# Two helices against a UBC core domain

The target was a UBC core domain-containing protein from Opisthokonta: MSTPARRRLMRDFKRIQQDTASASGGISASPLADNVMIWNAIIIGPEDTPFEDGTFRLRLTFDEQYPNKPPQVKFTSEIFHPNVYATGDLCLDILQNRWSPTYDVASILTSIQSLLNDPNISSPANSEAAALYKDHRNRGEELG

The starting design was a minibinder of 74 residues: MRERERRREKQIERILQFMIEQYQQSKQFLKKLAEDGDGDEDDELFVQEYEQIAEEIMKEARKKIAKLMRRREQ

Here is the predicted structure of the unmutated complex.
């Protein structure tokens, strides 16, 4: 029997596939073949950023409280970014204390893509990346 | 200038290949869900609707990949 979380994830899947088909966002995501509660995702790095040449893979893990509770989100590609821990876990307020049930998979991935474009260097998960990002803004050096 | 365009084309190709692979996996999952369903009408209707949309997405992705491959054949 389908649960409310599983029904919501099927609607999220439809939306993200439609957005990807328009070729507009540089994001794509899909559940695993045998578990709708775990998704693989990919994001193209935003233009005019140190990440513009990258394609970044993520994993989203949901439970039955979704969409009342955000998923766990982890980069599975290597990424050097002020708001991403060495483990791949990321710090993003909508995945924590600013979560809203109105957010869905597409909006989560779009927000992560925006985080690549505009890091929060005031409270970094990676202090070395944050320091280099400040220098990159001032000198145009690439953050990798 | 041509190097940056080639890099972007490779990125687009990677996301399109990801879409194709993920669609094929999701199609198998949704097919199993429909076969193993215990009469949940909402799941059956969603699977029917998704298959139509997904086939169009796959057709467009394969067209874009074919265009990229033809451009590299020069």
């Amino acid at each position: 029997m389908s649960t409310p979380a599983r029904r919501r994830l099927m609607r999220d899947f439809k939306r993200i596939q439609q957005d990807t088909a328009s070729a507009s966002g540089g994001i794509s995501a899909s559940p695993l073949a045998d578990n709708v509660m775990i998704w693989n995702a990919i994001i193209i790095g935003p233009e005019d950023t140190p990440f513009e040449d990258g394609t970044f893979r993520l994993r989203l893990t949901f439970d039955e409280q979704y969409p009342n509770k955000p998923p766990q989100v982890k980069f599975t590609s290597e990424i050097f970014h002020p708001n991403v821990y060495a483990t791949g876990d990321l710090c993003l307020d909508i995945l924590q204390n600013r979560w809203s049930p109105t957010y869905d998979v597409a909006s989560i991935l779009t927000s992560i893509q925006s985080l690549l474009n505009d890091p929060n260097i005031s409270s970094p998960a990676n202090s070395e990346a944050a320091a280099l990002y400040k220098d990159h803004r001032n000198r145009g050096e690439e953050l990798g | 200038m041509r190097e940056r365009e080639r890099r972007r084309e490779k990125q687009i190709e990677r996301i399109l290949q990801f879409m194709i692979e993920q669609y094929q996996q999701s199609k198998q999952f949704l097919k199993k869900l429909a076969e193993d369903g215990d009469g949940d009408e909402d799941d059956e209707l969603f699977v029917q609707e998704y298959e139509q949309i997904a086939e169009e997405i796959m057709k467009e992705a394969r067209k874009k990949i074919a265009k990229l491959m033809r451009r590299r054949e020069q």

The site spanned a sheet, a helix and neighboring loops of the target. Binder helix 1 began beside the target's acidic E52 and D53, crossed the sheet at S28, I42 and I44, and reached the loop bearing A33. Binder helix 2 lay against the target helix carrying M10, F13, K14 and Q17. Below, residues marked "target" belong to the target, and all others to the binder.

All structures, and whether each change helped or hurt binding, came from computation, with no experimental confirmation.

## Along the target helix

Trial 1 introduced V47N+I57G into helix 2 of the starting design. V47 had no lasting target contact, while I57 rested against target Q17. The variant was superior by the score and became the running best. N47 still made no steady contact and G57 only grazed target Q17, but I53 gained target M10, F46 gained target R6 and M19 gained target S28. Removing bulk at 57 may have let the helix settle differently, although neither mutation was tested alone.

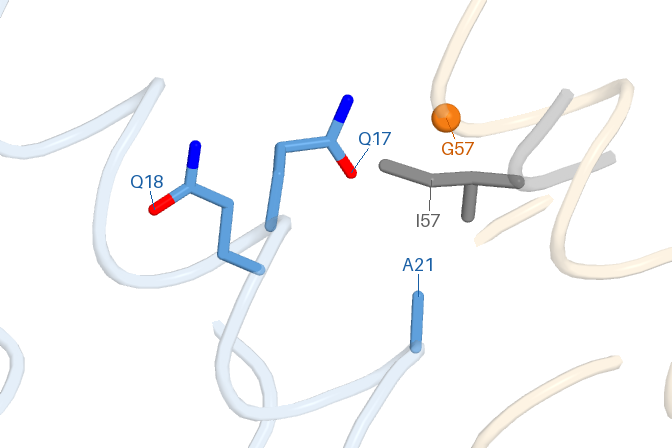
I57G beside target Q17, Q18 and A21, with the old side chain gray, the new one orange and target residues blue. Only one of the repeated predictions is pictured each time, with dashes for its possible hydrogen bonds; the text counts only contacts that most of the models share.

Trial 2 combined R14E+E49D+G57V. On helix 1, R14 had hydrogen-bonded to target T55. On helix 2, E49 had touched target M10 and formed a salt bridge with target K14, while G57 skimmed target Q17. The mutations were predicted to destabilize the complex and were dropped. No reliable pose emerged, so the cause was uncertain: charge reversal, a shorter acidic side chain and renewed bulk were all candidates.

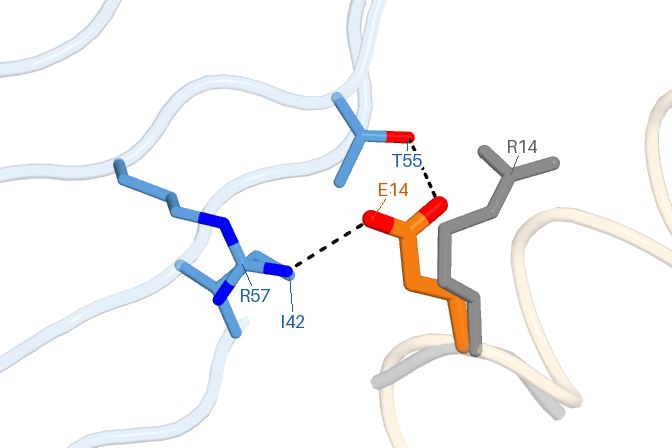
R14E near target I42, T55 and R57.

## The face of the sheet

Trial 3 made the single mutation F18L in helix 1, where the phenyl ring had lain against target N40 and I42. This design was far inferior by the score, and F18 stayed. The variant could not be placed on the target with confidence. Leucine is also hydrophobic, so the loss suggested that the sheet needed the breadth and flatness of a ring.

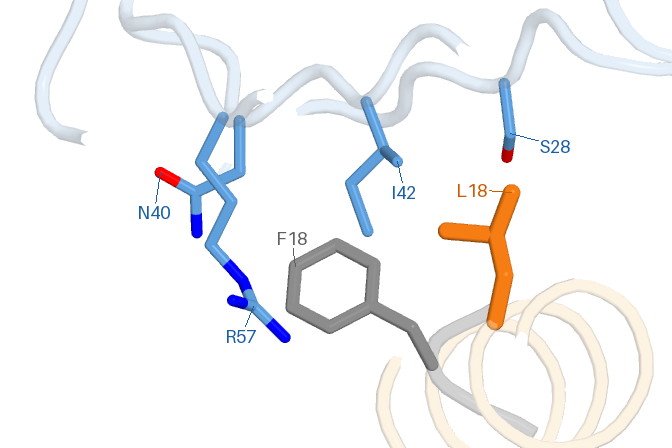
F18L, overlaid on the earlier design's pose, with target S28, N40, I42 and R57.

## The target's amino terminus

Trial 4 tested D42E in helix 2, at an aspartate that only brushed target M1 and S2. Predicted stability was essentially unchanged, and the running best stood. E42 packed against target S2, and Y50 gained a hydrogen bond to the backbone of target L32. Lengthening an acid at this edge apparently mattered little.

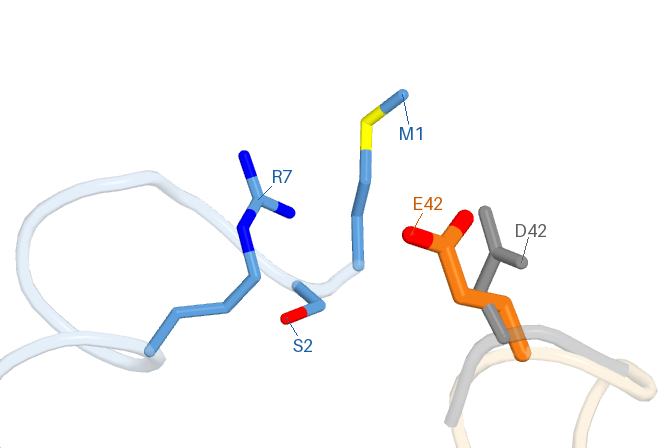
D42E beside target M1, S2 and R7.

Trial 5 brought together M19G+Q25K+F46I. On helix 1, M19 had touched target T20 and S28, and Q25 had no steady partner; on helix 2, F46 had contacted target R6, M10 and V36. The score was about level, and the mutations were not kept. G19 scarcely reached target S28, K25 found no partner, and I46 met target S2 and M10. New packing of I15 on target S28 and R14 on target T55 may have offset the lost bulk.

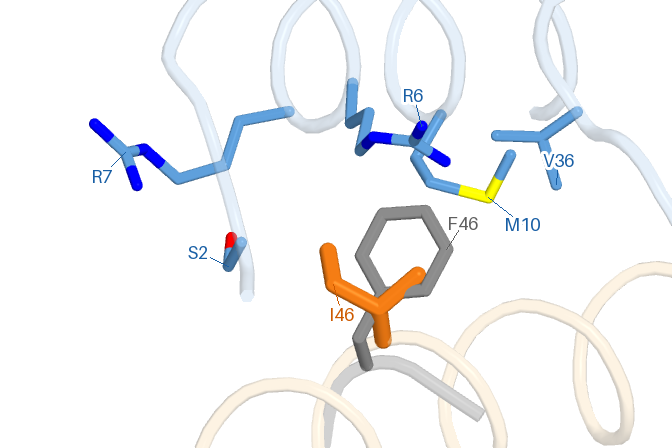
F46I among target S2, R6, R7, M10 and V36.

## The flanks of the site

Trial 6 paired S26Y+E60K. S26, on helix 1, had lightly touched target P31 and A33, whereas E60, on helix 2, had no persistent contact. The pair was predicted to stabilize the complex and was carried forward. Y26 packed on target A33, K60 made no steady contact, and M19 lost target S28. The ring may have covered more of the loop, or lysine may have better suited the surroundings of target D19; the trial did not separate these effects.

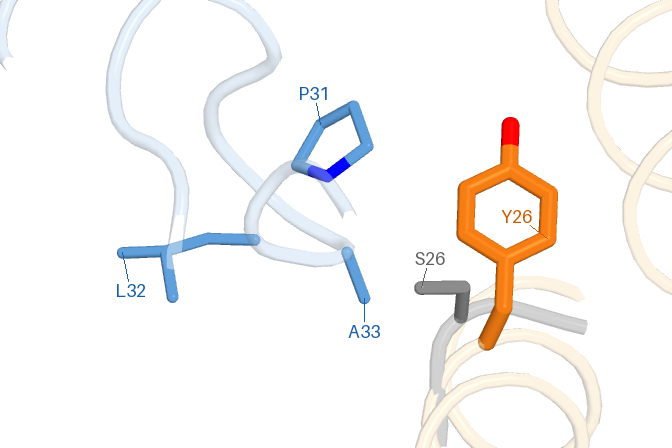
S26Y beside target P31, L32 and A33.

Trial 7 changed that unengaged lysine alone, with K60T. The result was inferior by the score, so lysine remained. T60 did gain packing against target A21, and the contacts therefore did not explain the loss. Lysine's positive charge or its greater tendency to form helix may have been worth more than the added contact.

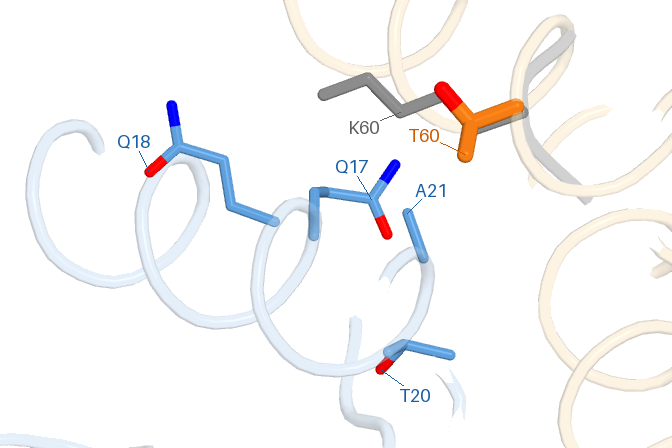
K60T near target Q17, Q18, T20 and A21.

In trial 8, E49Q+K60V replaced a glutamate lying against target M10 and the same free lysine. Destabilization was predicted, and both were discarded. Q49 kept target M10 and V60 reached target A21, while R14 lost its hydrogen bond to target T55. As with threonine, a short branched residue at 60 may have been a poor substitute, though neutralizing E49 could also have contributed.

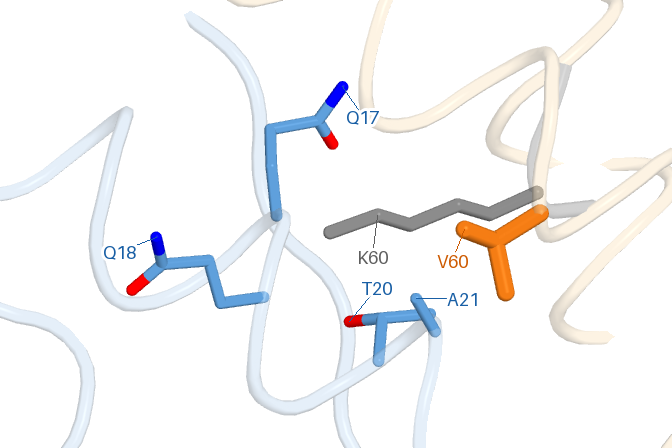
K60V near target Q17, Q18, T20 and A21.

## From the sheet to the acidic loop

Trial 9 placed two acids on helix 1 with R14E+F18E. R14 had hydrogen-bonded to target T55, and F18 had covered target S28, A29, N40, A41 and I42. The variant proved inferior by the score and was set aside. E14 had no steady contact. E18 retained only target I42 from that patch, adding a salt bridge to target R57. The ion pair probably could not repay the loss of both ring packing and the arginine's hydrogen bond.

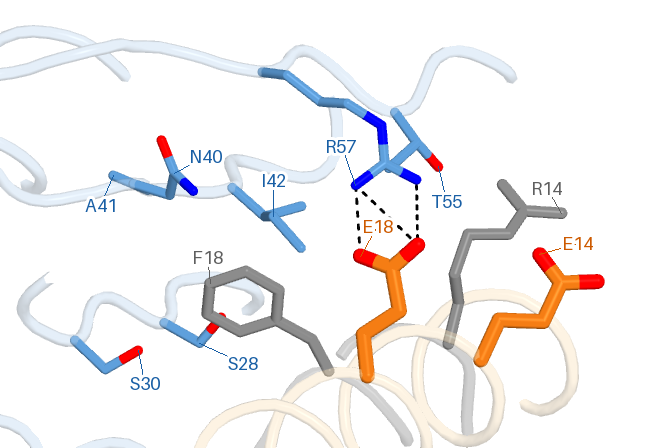
F18E and R14E with target S28, S30, N40, A41, I42, T55 and R57.

Trial 10 applied Q11R+K64I. Q11, on helix 1, had packed on target I44 and hydrogen-bonded to the backbone of target E52; K64, on helix 2, had no regular partner. These mutations were predicted to destabilize the complex, leaving the running best in place. R11 preserved both contacts and added a hydrogen bond to the backbone of target G45, while I64 just grazed target A21. The contacts offered no clear reason for the decline, but losing the lysine was one possibility.

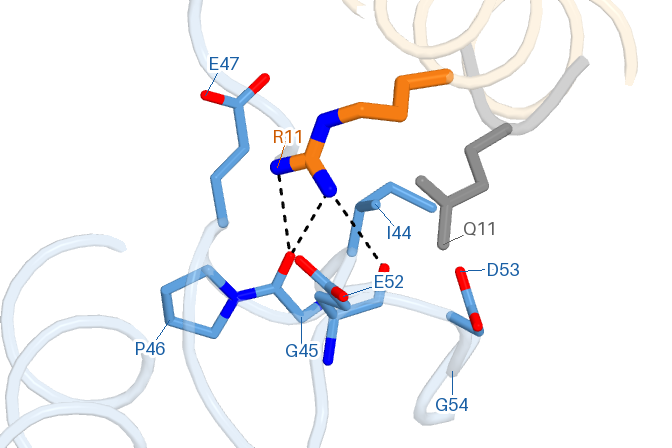
Q11R with target I44, G45, P46, E47, E52, D53 and G54.

## The middle and start of helix 2

Trial 11 made the single exchange I53L, at a residue packed against target M10, F13, K14 and Q17. Leucine was superior by the score and entered the running best. It packed on target F13 and K14 and formed a hydrogen bond through its backbone to target Q17. On helix 1, R4 gained a salt bridge with target E52, and Q11 a hydrogen bond to the backbone of target G54. Leucine branches farther from the backbone than isoleucine and suits helices better, which may have improved the seating of the whole binder.

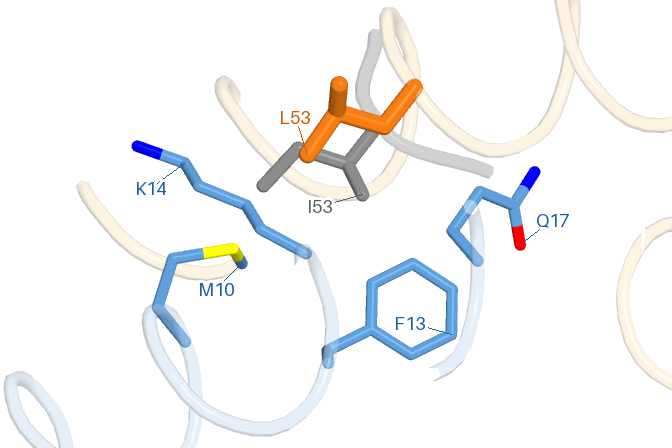
I53L against target M10, F13, K14 and Q17.

Trial 12 combined F29Y+D42E+D43Q. F29, on helix 1, had rested on target A33 and D34. On helix 2, D42 had touched target T3 and R6, while D43 had a salt bridge with target R6 and packed on target V36. A large destabilization was predicted, and the set was rejected. Y29 kept its contacts, and Q43 kept only target V36. E42 took over the salt bridge but came close to target E64, while I15 lost target I42. Repulsion between the glutamates and poorer sheet packing may have contributed, though no mutation could be singled out.

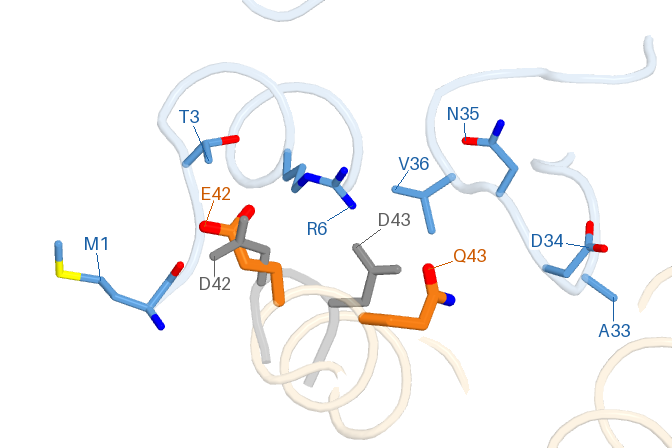
D42E and D43Q near target M1, T3, R6, A33, D34, N35 and V36.

## The acidic loop and the far end of helix 2

Trial 13 tested Q11R+K64L. Q11 now packed on target I44 and hydrogen-bonded to the backbones of target E52, D53 and G54, while K64 still lacked a steady contact. By the score this variant was far inferior, and it was not retained. R11 kept target I44 but only the hydrogen bond to target E52, and R4 lost its salt bridge to that residue. L64 found no partner. Weaker engagement of the loop may have mattered, as may another hydrophobic replacement of K64.

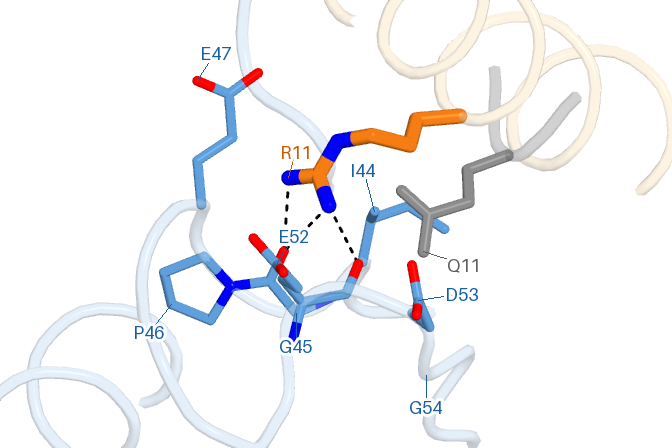
Q11R beside target I44, G45, P46, E47, E52, D53 and G54.

Trial 14 introduced Q11R+D43Q+A61K. Q11 had the same contacts as before, D43 had engaged target R6 and V36, and A61, on helix 2, had no stable partner. The combination was predicted to stabilize the complex and became the running best.

The pose shifted. R11 packed on target I44, hydrogen-bonded to the backbones of target G45 and E52, and formed a salt bridge with target E47. Q43 hydrogen-bonded to the backbone of target A33, and K61 formed a salt bridge with target D19. R14 gained contacts with target I44 and D53, although R4 and R7 lost salt bridges. Because Q11R and D43Q had each appeared in inferior designs, the benefit probably depended on A61K or on the combination and its new pose.

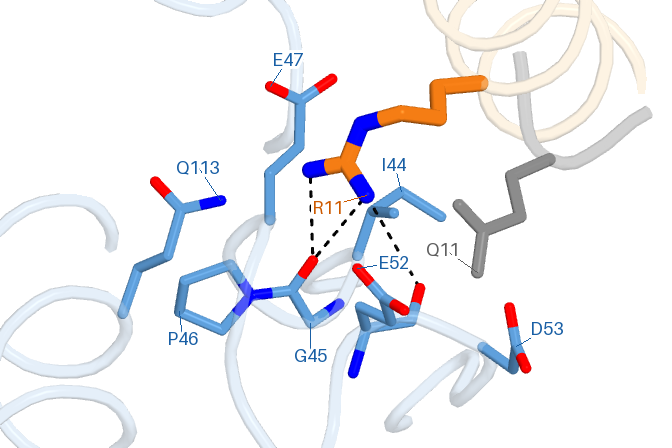
Q11R with target I44, G45, P46, E47, E52, D53 and Q113.

## Side chains facing the target helix and sheet

Trial 15 altered helix 2 with E49F+G57H+M58S. E49 had packed on target M10, and G57 and M58 had both lightly touched target Q17. The design was far inferior by the score and was abandoned. It yielded no dependable pose to inspect. Rings at 49 and 57 may have crowded the target helix, but the loss of M58 could also have played a part.

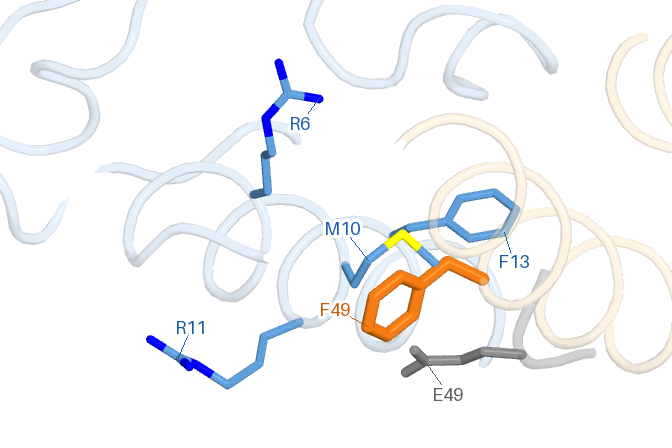
E49F, overlaid on the earlier design's pose, with target R6, M10, R11 and F13.

Trial 16 comprised I12V+R14T+Y50L. I12, on helix 1, had no steady contact. R14 had packed on target I44 and hydrogen-bonded to target T55 and the backbones of target D53 and G54. Y50, on helix 2, had packed on target F13 and P31 and hydrogen-bonded to target S30. The prediction was for a destabilized complex, so the running best held. V12 remained unengaged, T14 kept only target I44, and L50 packed on target M10 and F13. Both sets of hydrogen bonds disappeared, a loss that new salt bridges from R4, R7 and R8 apparently did not cover.

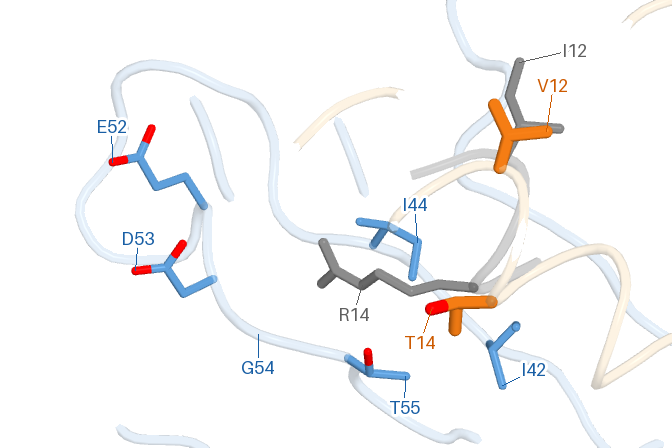
R14T and I12V near target I42, I44, E52, D53, G54 and T55.

Trial 17 joined Q22F+F46I. Q22, on helix 1, had packed on target S30 and hydrogen-bonded to target N40, while F46 had contacted target M10, P31, A33 and V36. The pair was predicted to destabilize the complex greatly and was not adopted. No confident placement was found. F46I had been tolerated in trial 5, so suspicion fell on replacing a polar amide with a bulky ring at 22, although the pose and accompanying mutations had differed then.

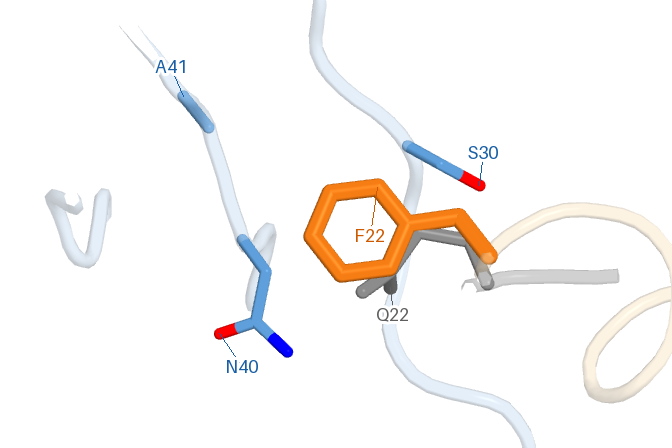
Q22F beside target S30, N40 and A41.

## The assembled interface

The overall best was the design from trial 14, carrying Q11R+S26Y+D43Q+V47N+I53L+I57G+E60K+A61K. It was far superior to the start by the score, and its interface was predicted with confidence.

Its sequence was: MRERERRREKRIERILQFMIEQYQQYKQFLKKLAEDGDGDEDQELFNQEYEQLAEEGMKKKRKKIAKLMRRREQ

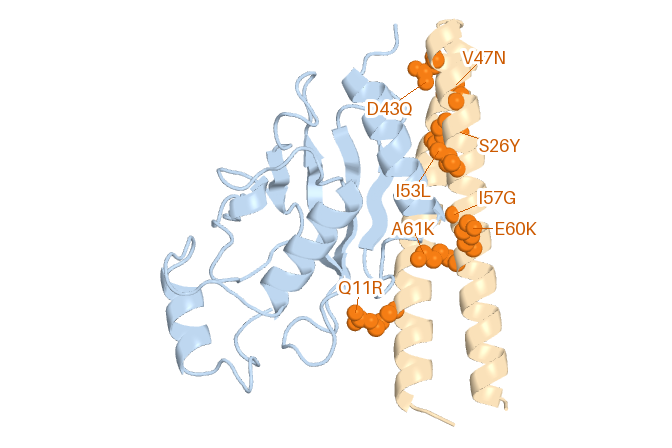
The final complex, with the target pale blue, the binder pale orange and side chains that differ from the start as orange spheres.

## What the target wants from a binder

The predictions favored hydrophobic coverage of the sheet by I15 and an aromatic F18, around target S28 and I42. Beside them, long basic side chains at 11 and 14 hydrogen-bonded to the acidic loop, though R11 appeared in an improved design only together with Q43 and K61. Polar partners bordered this patch, with E21 meeting target R57 and Q22 meeting target N40. Y26 and F29 covered the loop at target A33.

On helix 2, the favored design placed F46, Y50 and L53 along target M10, F13 and P31, with the tyrosine also hydrogen-bonding to target S30. It had glycine at 57, and lysines at 60 and 61 facing target Q18 and D19.

The clearest preferences, from single mutations, were phenylalanine over leucine at 18, leucine over isoleucine at 53, and lysine over threonine at 60. Combined mutations argued more tentatively against acidic or short residues at 14, rings at 22 or 49, renewed bulk at 57, and hydrophobic replacements of K64. An added contact was not in itself enough to improve predicted binding.